Remodelling an antibody against an excisionase-family DNA-binding domain

A lone tyrosine, set on a helix among several arginines, marks the site that this antibody Fv was modelled against. The target was a DNA-binding domain of the excisionase family. Every structure here was predicted, and every effect came from comparing computed interfaces, not from measurement.

Target: MDEKLLYRVSDVAACLSLSRTKVYELVRSGTLPSVRIGSTRRVRGADLAAYVDSLERVSAEVLAEAVVAR

Starting design: VH: QVQLVQSGGEVKKPGASVKVSCKASGYTSRLQEISWVRQAPGQGLEWMGWIDDSDDFIKYAQKVQGRVSMTIDTHTSTANMELRSLRSDDTAVYYCAKPRPGSGNGFTQGGLDVWGQGTTVTVSS VL: DVVMTQSPLSLPVTLGQPASISCRSSQSLLNSKGNNFLSWFQQRPGQSPRRLIYKASNRDSGVPDRFSGSGSGTDFTLKISRVEAEDVGVYYCMQDLYVPLTFGGGTKVEIK

Structure prediction before any mutation:
Amino acid sequence: MDEKLLYRVSDVAACLSLSRTKVYELVRSGTLPSVRIGSTRRVRGADLAAYVDSLERVSAEVLAEAVVAR
Amino acid sequence: QVQLVQSGGEVKKPGASVKVSCKASGYTSRLQEISWVRQAPGQGLEWMGWIDDSDDFIKYAQKVQGRVSMTIDTHTSTANMELRSLRSDDTAVYYCAKPRPGSGNGFTQGGLDVWGQGTTVTVSS
Amino acid sequence: DVVMTQSPLSLPVTLGQPASISCRSSQSLLNSKGNNFLSWFQQRPGQSPRRLIYKASNRDSGVPDRFSGSGSGTDFTLKISRVEAEDVGVYYCMQDLYVPLTFGGGTKVEIK
């Protein structure tokens, strides 16, 4: 099974192609929800998917900046 | 109710090392995240780094990177910060600080809610 | 790093009068969930910092209601509605949305 029900912070970093520091910012602030199992932090697969789905596409702002630069 | 109690003040010579301990007491039995903050005489607050044992995550401020080590022992509820190769500009009060315990099975959203009393480290020839 | 700029650096006040402290960040502290990751701390002479306000406007337990926080994004304010003698000390803002955590330079409140 390639997808997990629960992810470590390091697993999330690999999945999202982000640094561990960036993922830690997201989980610590609650921008990416996390849960505790005993003393360990985990990210639910459903919350990880929802986080990705909530990301804005870099289209309007990037395109506007490119047009202005011309 | 929850308290962080730090080790006593120390006087050190340049080039030495210091280890400051920080023990959680009171109701909490789980110490997972600690930040270290220092304050040079007459100066503001400077974040030195943090350790989150639940994620095996450690981050040090760039100014002290390579000279600092931070650990947490969850069995004794004690955090330690060691600063090596001390210089005179390391003279400061060193604080440990942590978020309050989270509710239920979730984590709190960070913060520096609980502070230790501070440990004065003086580095002089 | 996120730069936190406080003003004023020194704030002499008369007992019973209001006080206002400004904090500005170089980056927005508002995350996608609508929370501002800005805290206010009080440090009385000779003491450890004590958190007064978290997430810009939420008062910590046991903090008198004469303290209030407001603002969003990059501009934040701490107000003391009626300054008391025990309010003497240095006040710091701090952001914890980004690594490293960063503090403002402090505002020293004195009774004149």
């Amino acid at each position: 099974m390639d997808e997990k029900l629960l992810y470590r912070v390091s697993d999330v970093a690999a999945c999202l192609s982000l640094s561990r520091t960036k993922v830690y910012e997201l989980v610590r602030s609650g921008t990416l929800p996390s849960v505790r199992i005993g003393s360990t932090r985990r990210v639910r697969g459903a919350d990880l998917a929802a986080y990705v789905d909530s990301l804005e596409r870099v289209s309007a702002e990037v395109l506007a900046e490119a047009v202005v630069a011309r | 109710q929850v308290q962080l109690v730090q080790s006593g003040g120390e006087v050190k010579k340049p080039g030495a090392s210091v280890k400051v301990s920080c023990k959680a007491s009171g109701y909490t039995s789980r110490l997972q995240e600690i930040s270290w903050v220092r304050q040079a005489p007459g100066q503001g607050l400077e974040w030195m780094g943090w350790i989150d044992d639940s994620d095996d995550f450690i981050k040090y401020a760039q100014k002290v990177q390579g000279r600092v080590s931070m650990t947490i022992d969850t069995h004794t509820s004690t955090a330690n910060m060691e600063l090596r190769s001390l210089r005179s500009d390391d003279t400061a009060v060193y604080y440990c600080a942590k978020p309050r315990p989270g509710s239920g099975n979730g984590f709190t959203q960070g913060g520096l809610d609980v502070w230790g009393q501070g440990t004065t480290v003086t580095v002089s020839s | 790093d996120v730069v936190m700029t406080q003003s004023p650096l020194s704030l002499p006040v008369t007992l019973g009068q209001p006080a206002s402290i400004s904090c500005r960040s170089s980056q927005s502290l508002l995350n996608s969930k609508g929370n501002n990751f800005l805290s206010w701390f009080q440090q009385r002479p000779g003491q450890s910092p004590r958190r007064l306000i978290y997430k810009a406007s939420n008062r910590d337990s046991g903090v008198p209601d004469r303290f209030s926080g407001s603002g969003s994004g990059t501009d934040f304010t701490l107000k003391i509605s009626r300054v008391e003698a025990e309010d003497v000390g240095v006040y710091y803002c701090m952001q914890d949305l980004y690594v490293p955590l960063t503090f403002g330079g402090g505002t020293k409140v004195e009774i004149k």

HC and LC mark the antibody's heavy and light chains, each numbered sequentially; residues without either label belong to the target. Each mutant was built on and compared with the working design, the best one so far.

The first mutant was HC Arg30→Val/HC Asp52→Gln/LC Leu101→Ile. HC Arg30 lay against Ser39, LC Leu101 grazed Arg28, and HC Asp52 hydrogen-bonded to Tyr24 and formed a salt bridge with Arg41. The thing to know about this set is that it weakened the predicted interaction, so it was dropped. HC Gln52 still touched Tyr24 but made neither polar link. As the other two positions kept their contacts, losing the carboxylate was the likeliest cause.

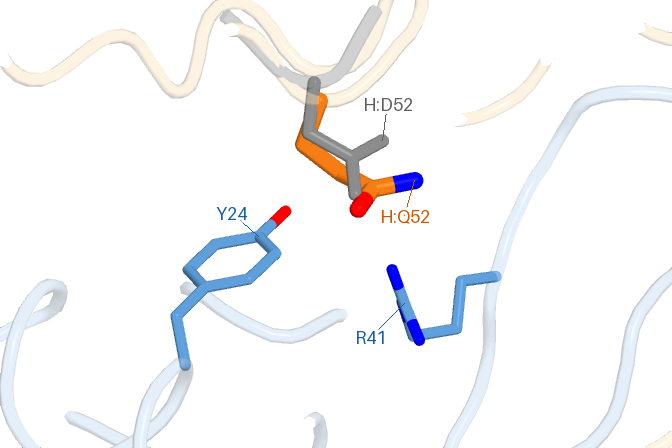
HC Asp52→Gln with Tyr24 and Arg41, the old side chain gray, the new one orange and the target's residues blue. The close-ups each come from a single predicted structure, whose polar contacts are dashed; the text follows the consensus of the predictions, so the two can differ.

In HC Phe107→Leu/LC Asp96→Glu, the phenylalanine had rested on Val35, Arg36 and Arg41, and the aspartate had paired with Arg28. For this mutant, predicted binding was about steady, and the working design stayed. LC Glu96 kept the salt bridge while HC Leu107 lost touch with the target, suggesting that the ring contributed little.

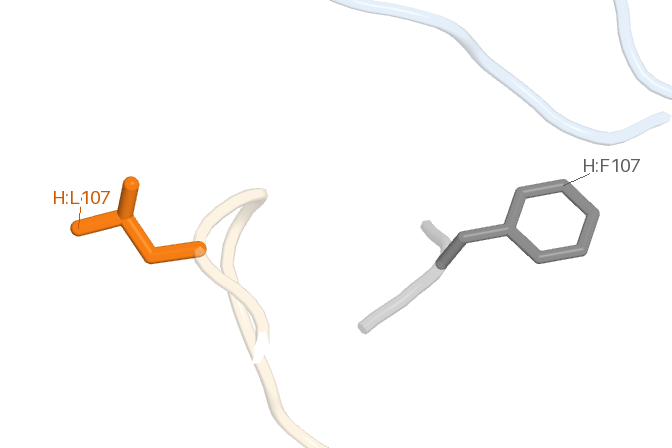
HC Phe107→Leu, with the old binder laid onto the new pose and no target residue close enough to draw.

Next came HC Asp55→Phe/HC Asn105→Ser/LC Phe37→Ile. HC Asp55 touched Val9, bridged to Arg41 and made a backbone hydrogen bond with Arg20; HC Asn105 brushed Val35 and Arg36; LC Phe37 covered Ser29. The variant was predicted to keep roughly the same affinity and was not adopted. The pose shifted, and HC Phe55 spread across Val9, Tyr24, Val27, Arg41 and their neighbours. That greasy contact may have been offset by losses, since the other new residues sat clear of the target and salt bridges to Arg28 and Arg41 disappeared.

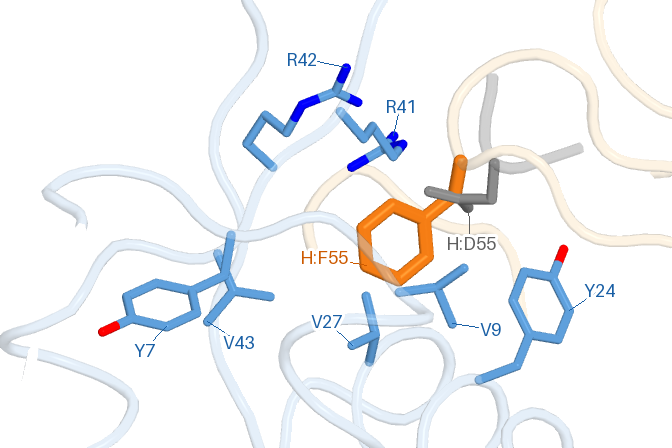
HC Asp55→Phe with Tyr7, Val9, Tyr24, Val27, Arg41, Arg42 and Val43.

HC Asp55→Leu/HC Thr108→Tyr replaced the same aspartate, along with a threonine that just reached Arg28. The pair strengthened the predicted interaction and became the working design. HC Leu55 settled against Val9, Tyr24, Val27 and Arg41, and HC Tyr108 against Arg28. HC Ser54 gained a backbone-to-backbone hydrogen bond with Arg41, and HC Trp50 bonded to Tyr24. Covering nonpolar surface apparently outweighed the lost salt bridges, though neither substitution could be credited alone.

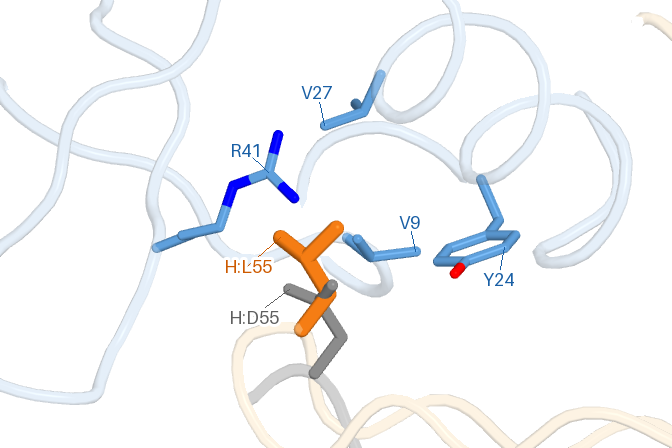
HC Asp55→Leu with Val9, Tyr24, Val27 and Arg41.

HC Phe57→Leu/LC Phe37→Ser/LC Tyr98→Phe altered rings that lay against Thr21 and Tyr24, Ser29, and Glu25, respectively. Predicted binding was far lower, and the mutant was discarded. HC Leu57 met Val9, Arg20 and Tyr24, but LC Ser37 lost Ser29 and LC Phe98 only skimmed Lys22 and Glu25. HC Trp50 also left Arg28. Loosening several contacts along one helix probably added up.

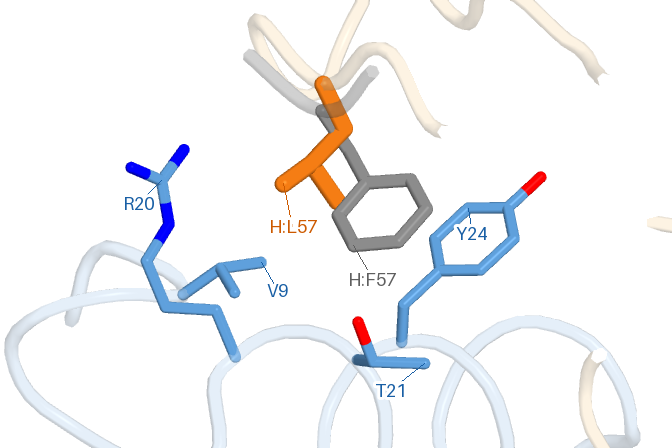
HC Phe57→Leu with Val9, Arg20, Thr21 and Tyr24.

Before HC Asp56→Glu/HC Tyr108→Leu/LC Lys33→Leu, the aspartate made a backbone hydrogen bond with Arg20, the tyrosine lay on Arg28, and the lysine touched Thr31. This variant was expected to gain affinity, and all three substitutions were carried forward. HC Glu56 formed salt bridges with Arg8 and Arg42, HC Leu108 stayed on Arg28, and LC Leu33 met Gly30. Glutamate's extra reach plausibly helped, as might removing a positive charge facing an arginine-rich site.

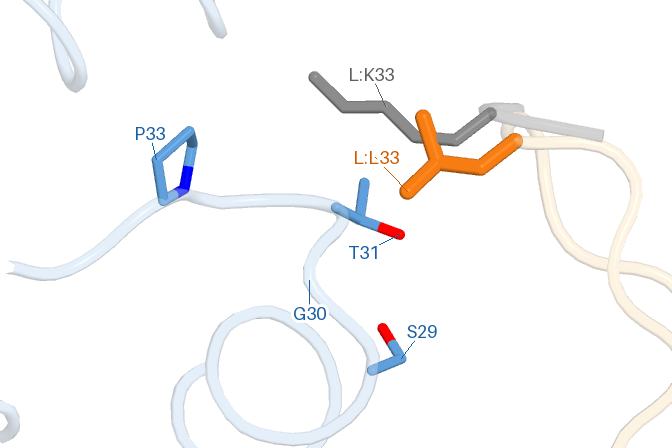
LC Lys33→Leu with Ser29, Gly30, Thr31 and Pro33.

In HC Glu33→Trp/LC Leu33→His/LC Phe37→Asn, the glutamate had no lasting contact, while the leucine and phenylalanine touched Gly30 and Ser29. The modelled interaction weakened, and the mutant was set aside. HC Trp33 hydrogen-bonded to Tyr24 and LC His33 to the Ser29 backbone, but LC Asn37 lost contact. New hydrogen bonds, which must compete with water, may not have repaid the lost packing.

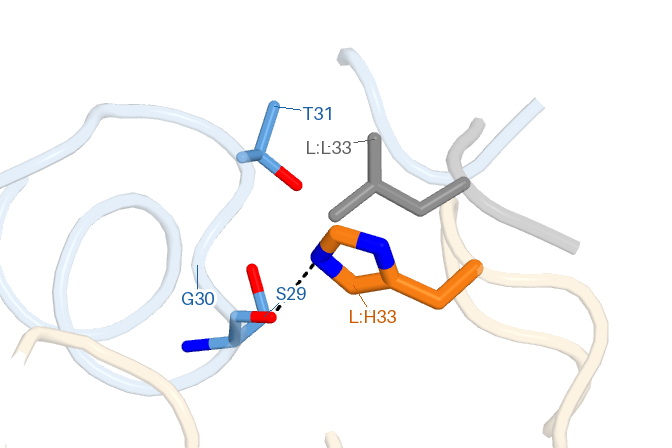
LC Leu33→His with Ser29, Gly30 and Thr31.

HC Gln32→Lys/HC Leu55→Phe/LC Phe37→Leu changed a glutamine bonded to Arg36 and the Ser39 backbone, the leucine in the Val9 patch, and the ring on Ser29. Computed binding was lower, so nothing was kept. HC Phe55 held the patch and added Ser34, and LC Leu37 still touched Ser29. HC Lys32 merely leaned on Ser39, making the lost hydrogen bonds and a positive charge near Arg36 reasonable suspects.

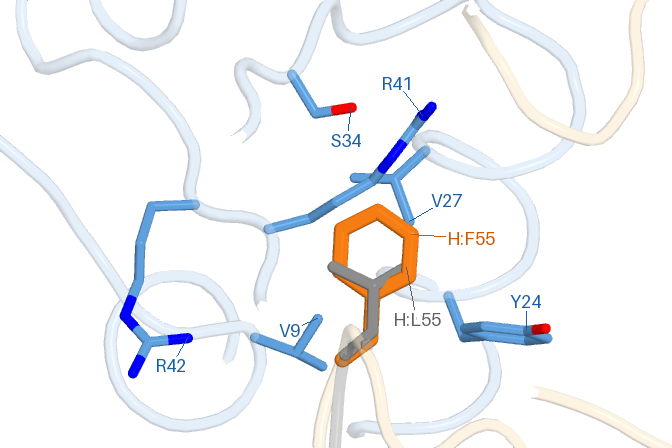
HC Leu55→Phe with Val9, Tyr24, Val27, Ser34, Arg41 and Arg42.

HC Leu108→Tyr/HC Gln109→Glu exchanged the leucine on Arg28 and a glutamine by then clear of the target. The variant was predicted to retain similar affinity, leaving the working design unchanged. HC Tyr108 covered Arg28 and HC Glu109 found no partner, so either bulky residue seemed adequate against this arginine.

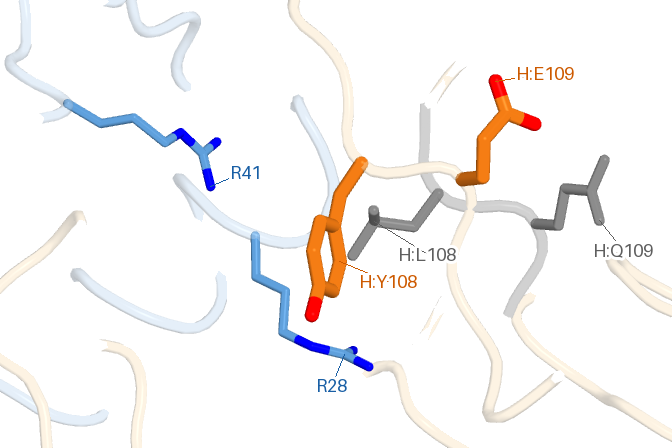
HC Leu108→Tyr and HC Gln109→Glu with Arg28 and Arg41.

HC Gln32→Ser/LC Phe37→Leu/LC Tyr98→Phe revisited the glutamine bonded to Arg36 and Ser39 and the rings on Ser29 and Glu25. Together they weakened the predicted interaction and were dropped. HC Ser32, presumably too short, made no contact; LC Leu37 kept Ser29, and LC Phe98 hardly reached Glu25. The result again pointed toward the glutamine, although LC Phe37→Leu accompanied both of its replacements.

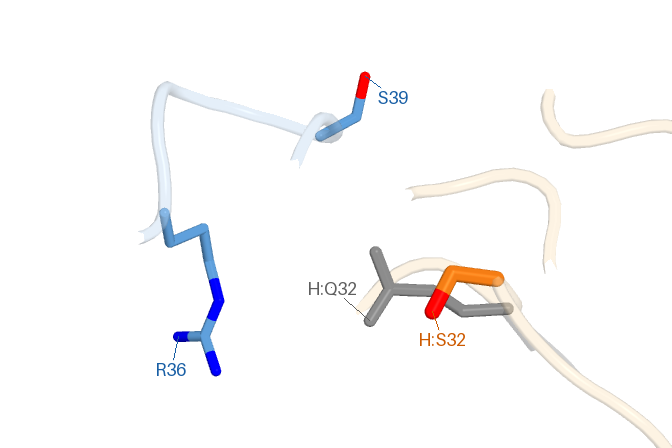
HC Gln32→Ser with Arg36 and Ser39.

HC Leu55→Phe/HC Gly104→Arg/HC Gly106→Phe combined the leucine in the Val9 patch with two glycines that did not engage the target. Predicted binding was essentially steady, and the working design stood. HC Phe55 again added Ser34, while the other new side chains touched nothing consistently. The patch thus seemed to tolerate phenylalanine without rewarding it.

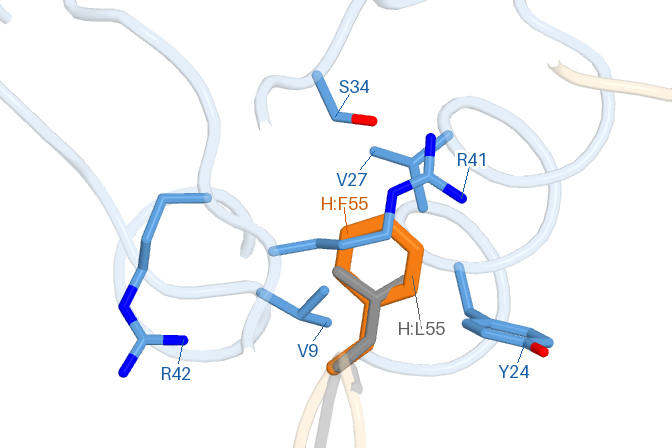
HC Leu55→Phe with Val9, Tyr24, Val27, Ser34, Arg41 and Arg42.

HC Pro101→Tyr/HC Leu108→Tyr/LC Pro100→Ser replaced two prolines away from the target and the leucine on Arg28. The variant gained predicted affinity and became the working design. HC Tyr108 lay on Arg28, HC Tyr101 brushed Arg28 and Arg41, and LC Ser100 made no contact. Elsewhere, HC Asp52 regained its Arg41 salt bridge and HC Glu33 and LC Val99 engaged Tyr24, though LC Asp96 lost its bridge to Arg28. Removing the prolines may have let the loops settle differently.

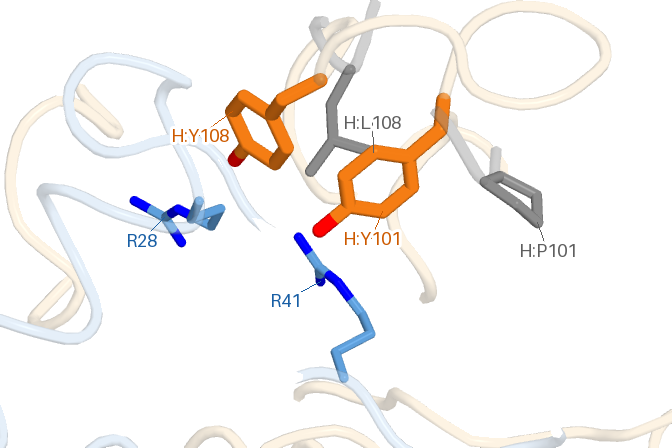
HC Leu108→Tyr and HC Pro101→Tyr with Arg28 and Arg41.

In HC Ser54→Asp/HC Leu55→Tyr, the serine had lain against Arg41, backbone bonded to backbone, beside the leucine in the Val9 patch. The pair sharply weakened the modelled interaction and was discarded. HC Asp54 kept the backbone bond and bridged to Arg36, and HC Tyr55 held the patch and bonded to Ser34. However, HC Gln32 lost both Arg36 and Ser39. Perhaps the aspartate displaced it, or burying new polar groups proved costly.

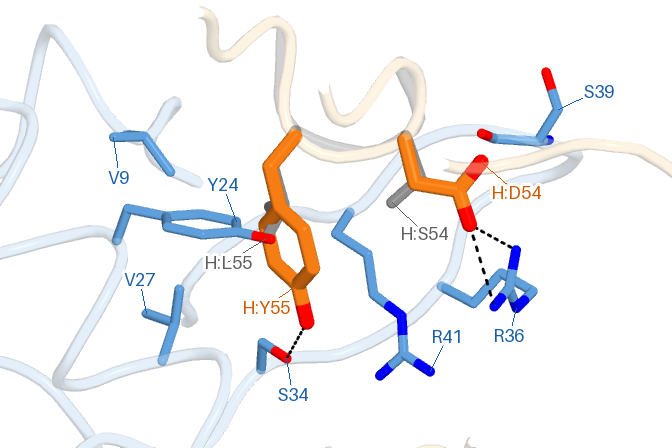
HC Leu55→Tyr and HC Ser54→Asp with Val9, Tyr24, Val27, Ser34, Arg36, Ser39 and Arg41.

LC Phe37→Ile/LC Asp96→Leu removed the ring on Ser29 and an aspartate with a backbone hydrogen bond to Arg28. Predicted binding was lower, and neither was kept. LC Leu96 preserved that bond, but LC Ile37 missed Ser29 and HC Gln32 slipped off Ser39. Losing a negative charge near Arg28 may also have mattered.

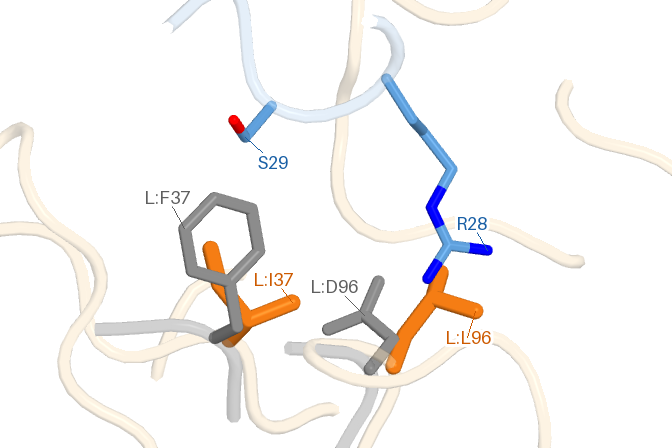
LC Asp96→Leu and LC Phe37→Ile with Arg28 and Ser29.

HC Ser54→Phe/HC Tyr101→Asp/LC Asn31→Tyr changed the serine against Arg41, the tyrosine brushing Arg28 and Arg41, and an asparagine grazing Ser29 and Thr31. The variant was predicted to lose much affinity and was dropped. It could not be placed reliably on the target, so contacts offered no explanation. Crowding by a ring where the backbones met was one possibility.

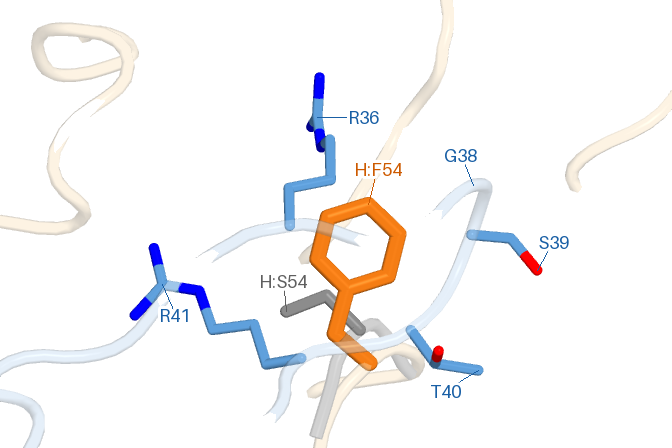
HC Ser54→Phe with Arg36, Gly38, Ser39, Thr40 and Arg41.

HC Glu56→Asp/HC Tyr108→Thr/LC Phe37→Tyr altered the glutamate bridging Arg8 and Arg42 and the rings on Arg28 and Ser29. The predicted interaction weakened, and the working design stayed. HC Asp56 and HC Thr108 lost contact, probably for lack of reach, and LC Tyr37 only skimmed Ser29. New contacts from HC Ser103 to Arg28 and Arg41 evidently did not compensate.

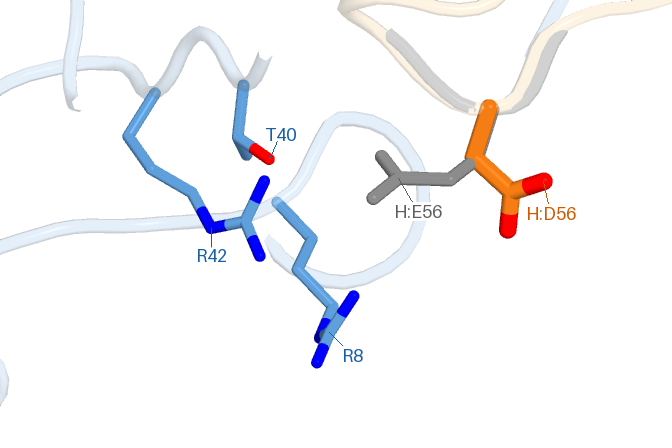
HC Glu56→Asp with Arg8, Thr40 and Arg42.

The best design overall carried HC Asp55→Leu/HC Asp56→Glu/HC Pro101→Tyr/HC Thr108→Tyr/LC Lys33→Leu/LC Pro100→Ser. It was predicted to bind far better than the start, with a confidently modelled interface.

Final design: VH: QVQLVQSGGEVKKPGASVKVSCKASGYTSRLQEISWVRQAPGQGLEWMGWIDDSLEFIKYAQKVQGRVSMTIDTHTSTANMELRSLRSDDTAVYYCAKPRYGSGNGFYQGGLDVWGQGTTVTVSS VL: DVVMTQSPLSLPVTLGQPASISCRSSQSLLNSLGNNFLSWFQQRPGQSPRRLIYKASNRDSGVPDRFSGSGSGTDFTLKISRVEAEDVGVYYCMQDLYVSLTFGGGTKVEIK

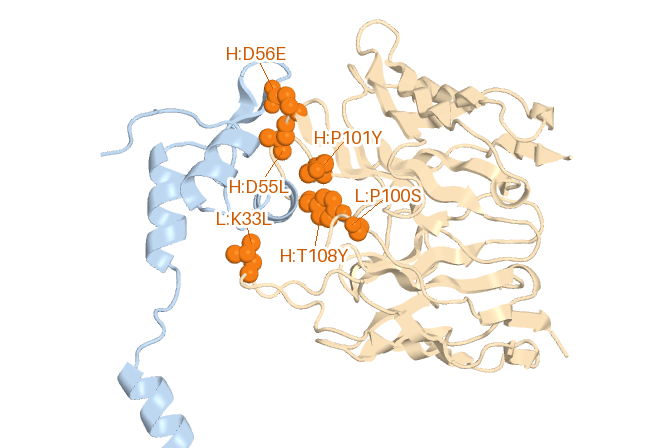
The whole final complex, with the target pale blue, the binder pale orange and side chains that differ from the start as orange spheres.

Because substitutions always came in groups, the lessons are inferences. The predictions favored enclosing Tyr24 with aromatic HC Trp50 and HC Phe57, hydrogen bonds from HC Glu33 and HC Asp52, and a nonpolar residue such as leucine at HC 55, filling the patch shared with Val9 and Val27. The arginines suited different partners: HC Asp52 and the backbone of a small HC Ser54 for Arg41, a long acid at HC 56 for Arg8 and Arg42, and tyrosine or leucine at HC 108 for Arg28. At the edges, the predictions favored HC Gln32 bonding to Arg36 and Ser39, with LC Leu33, LC Phe37 and LC Tyr98 covering the stretch from Glu25 to Thr31. They argued against enlarging or charging HC 54, shortening the side chains that reach the arginines, and giving up established packing for extra polar bonds.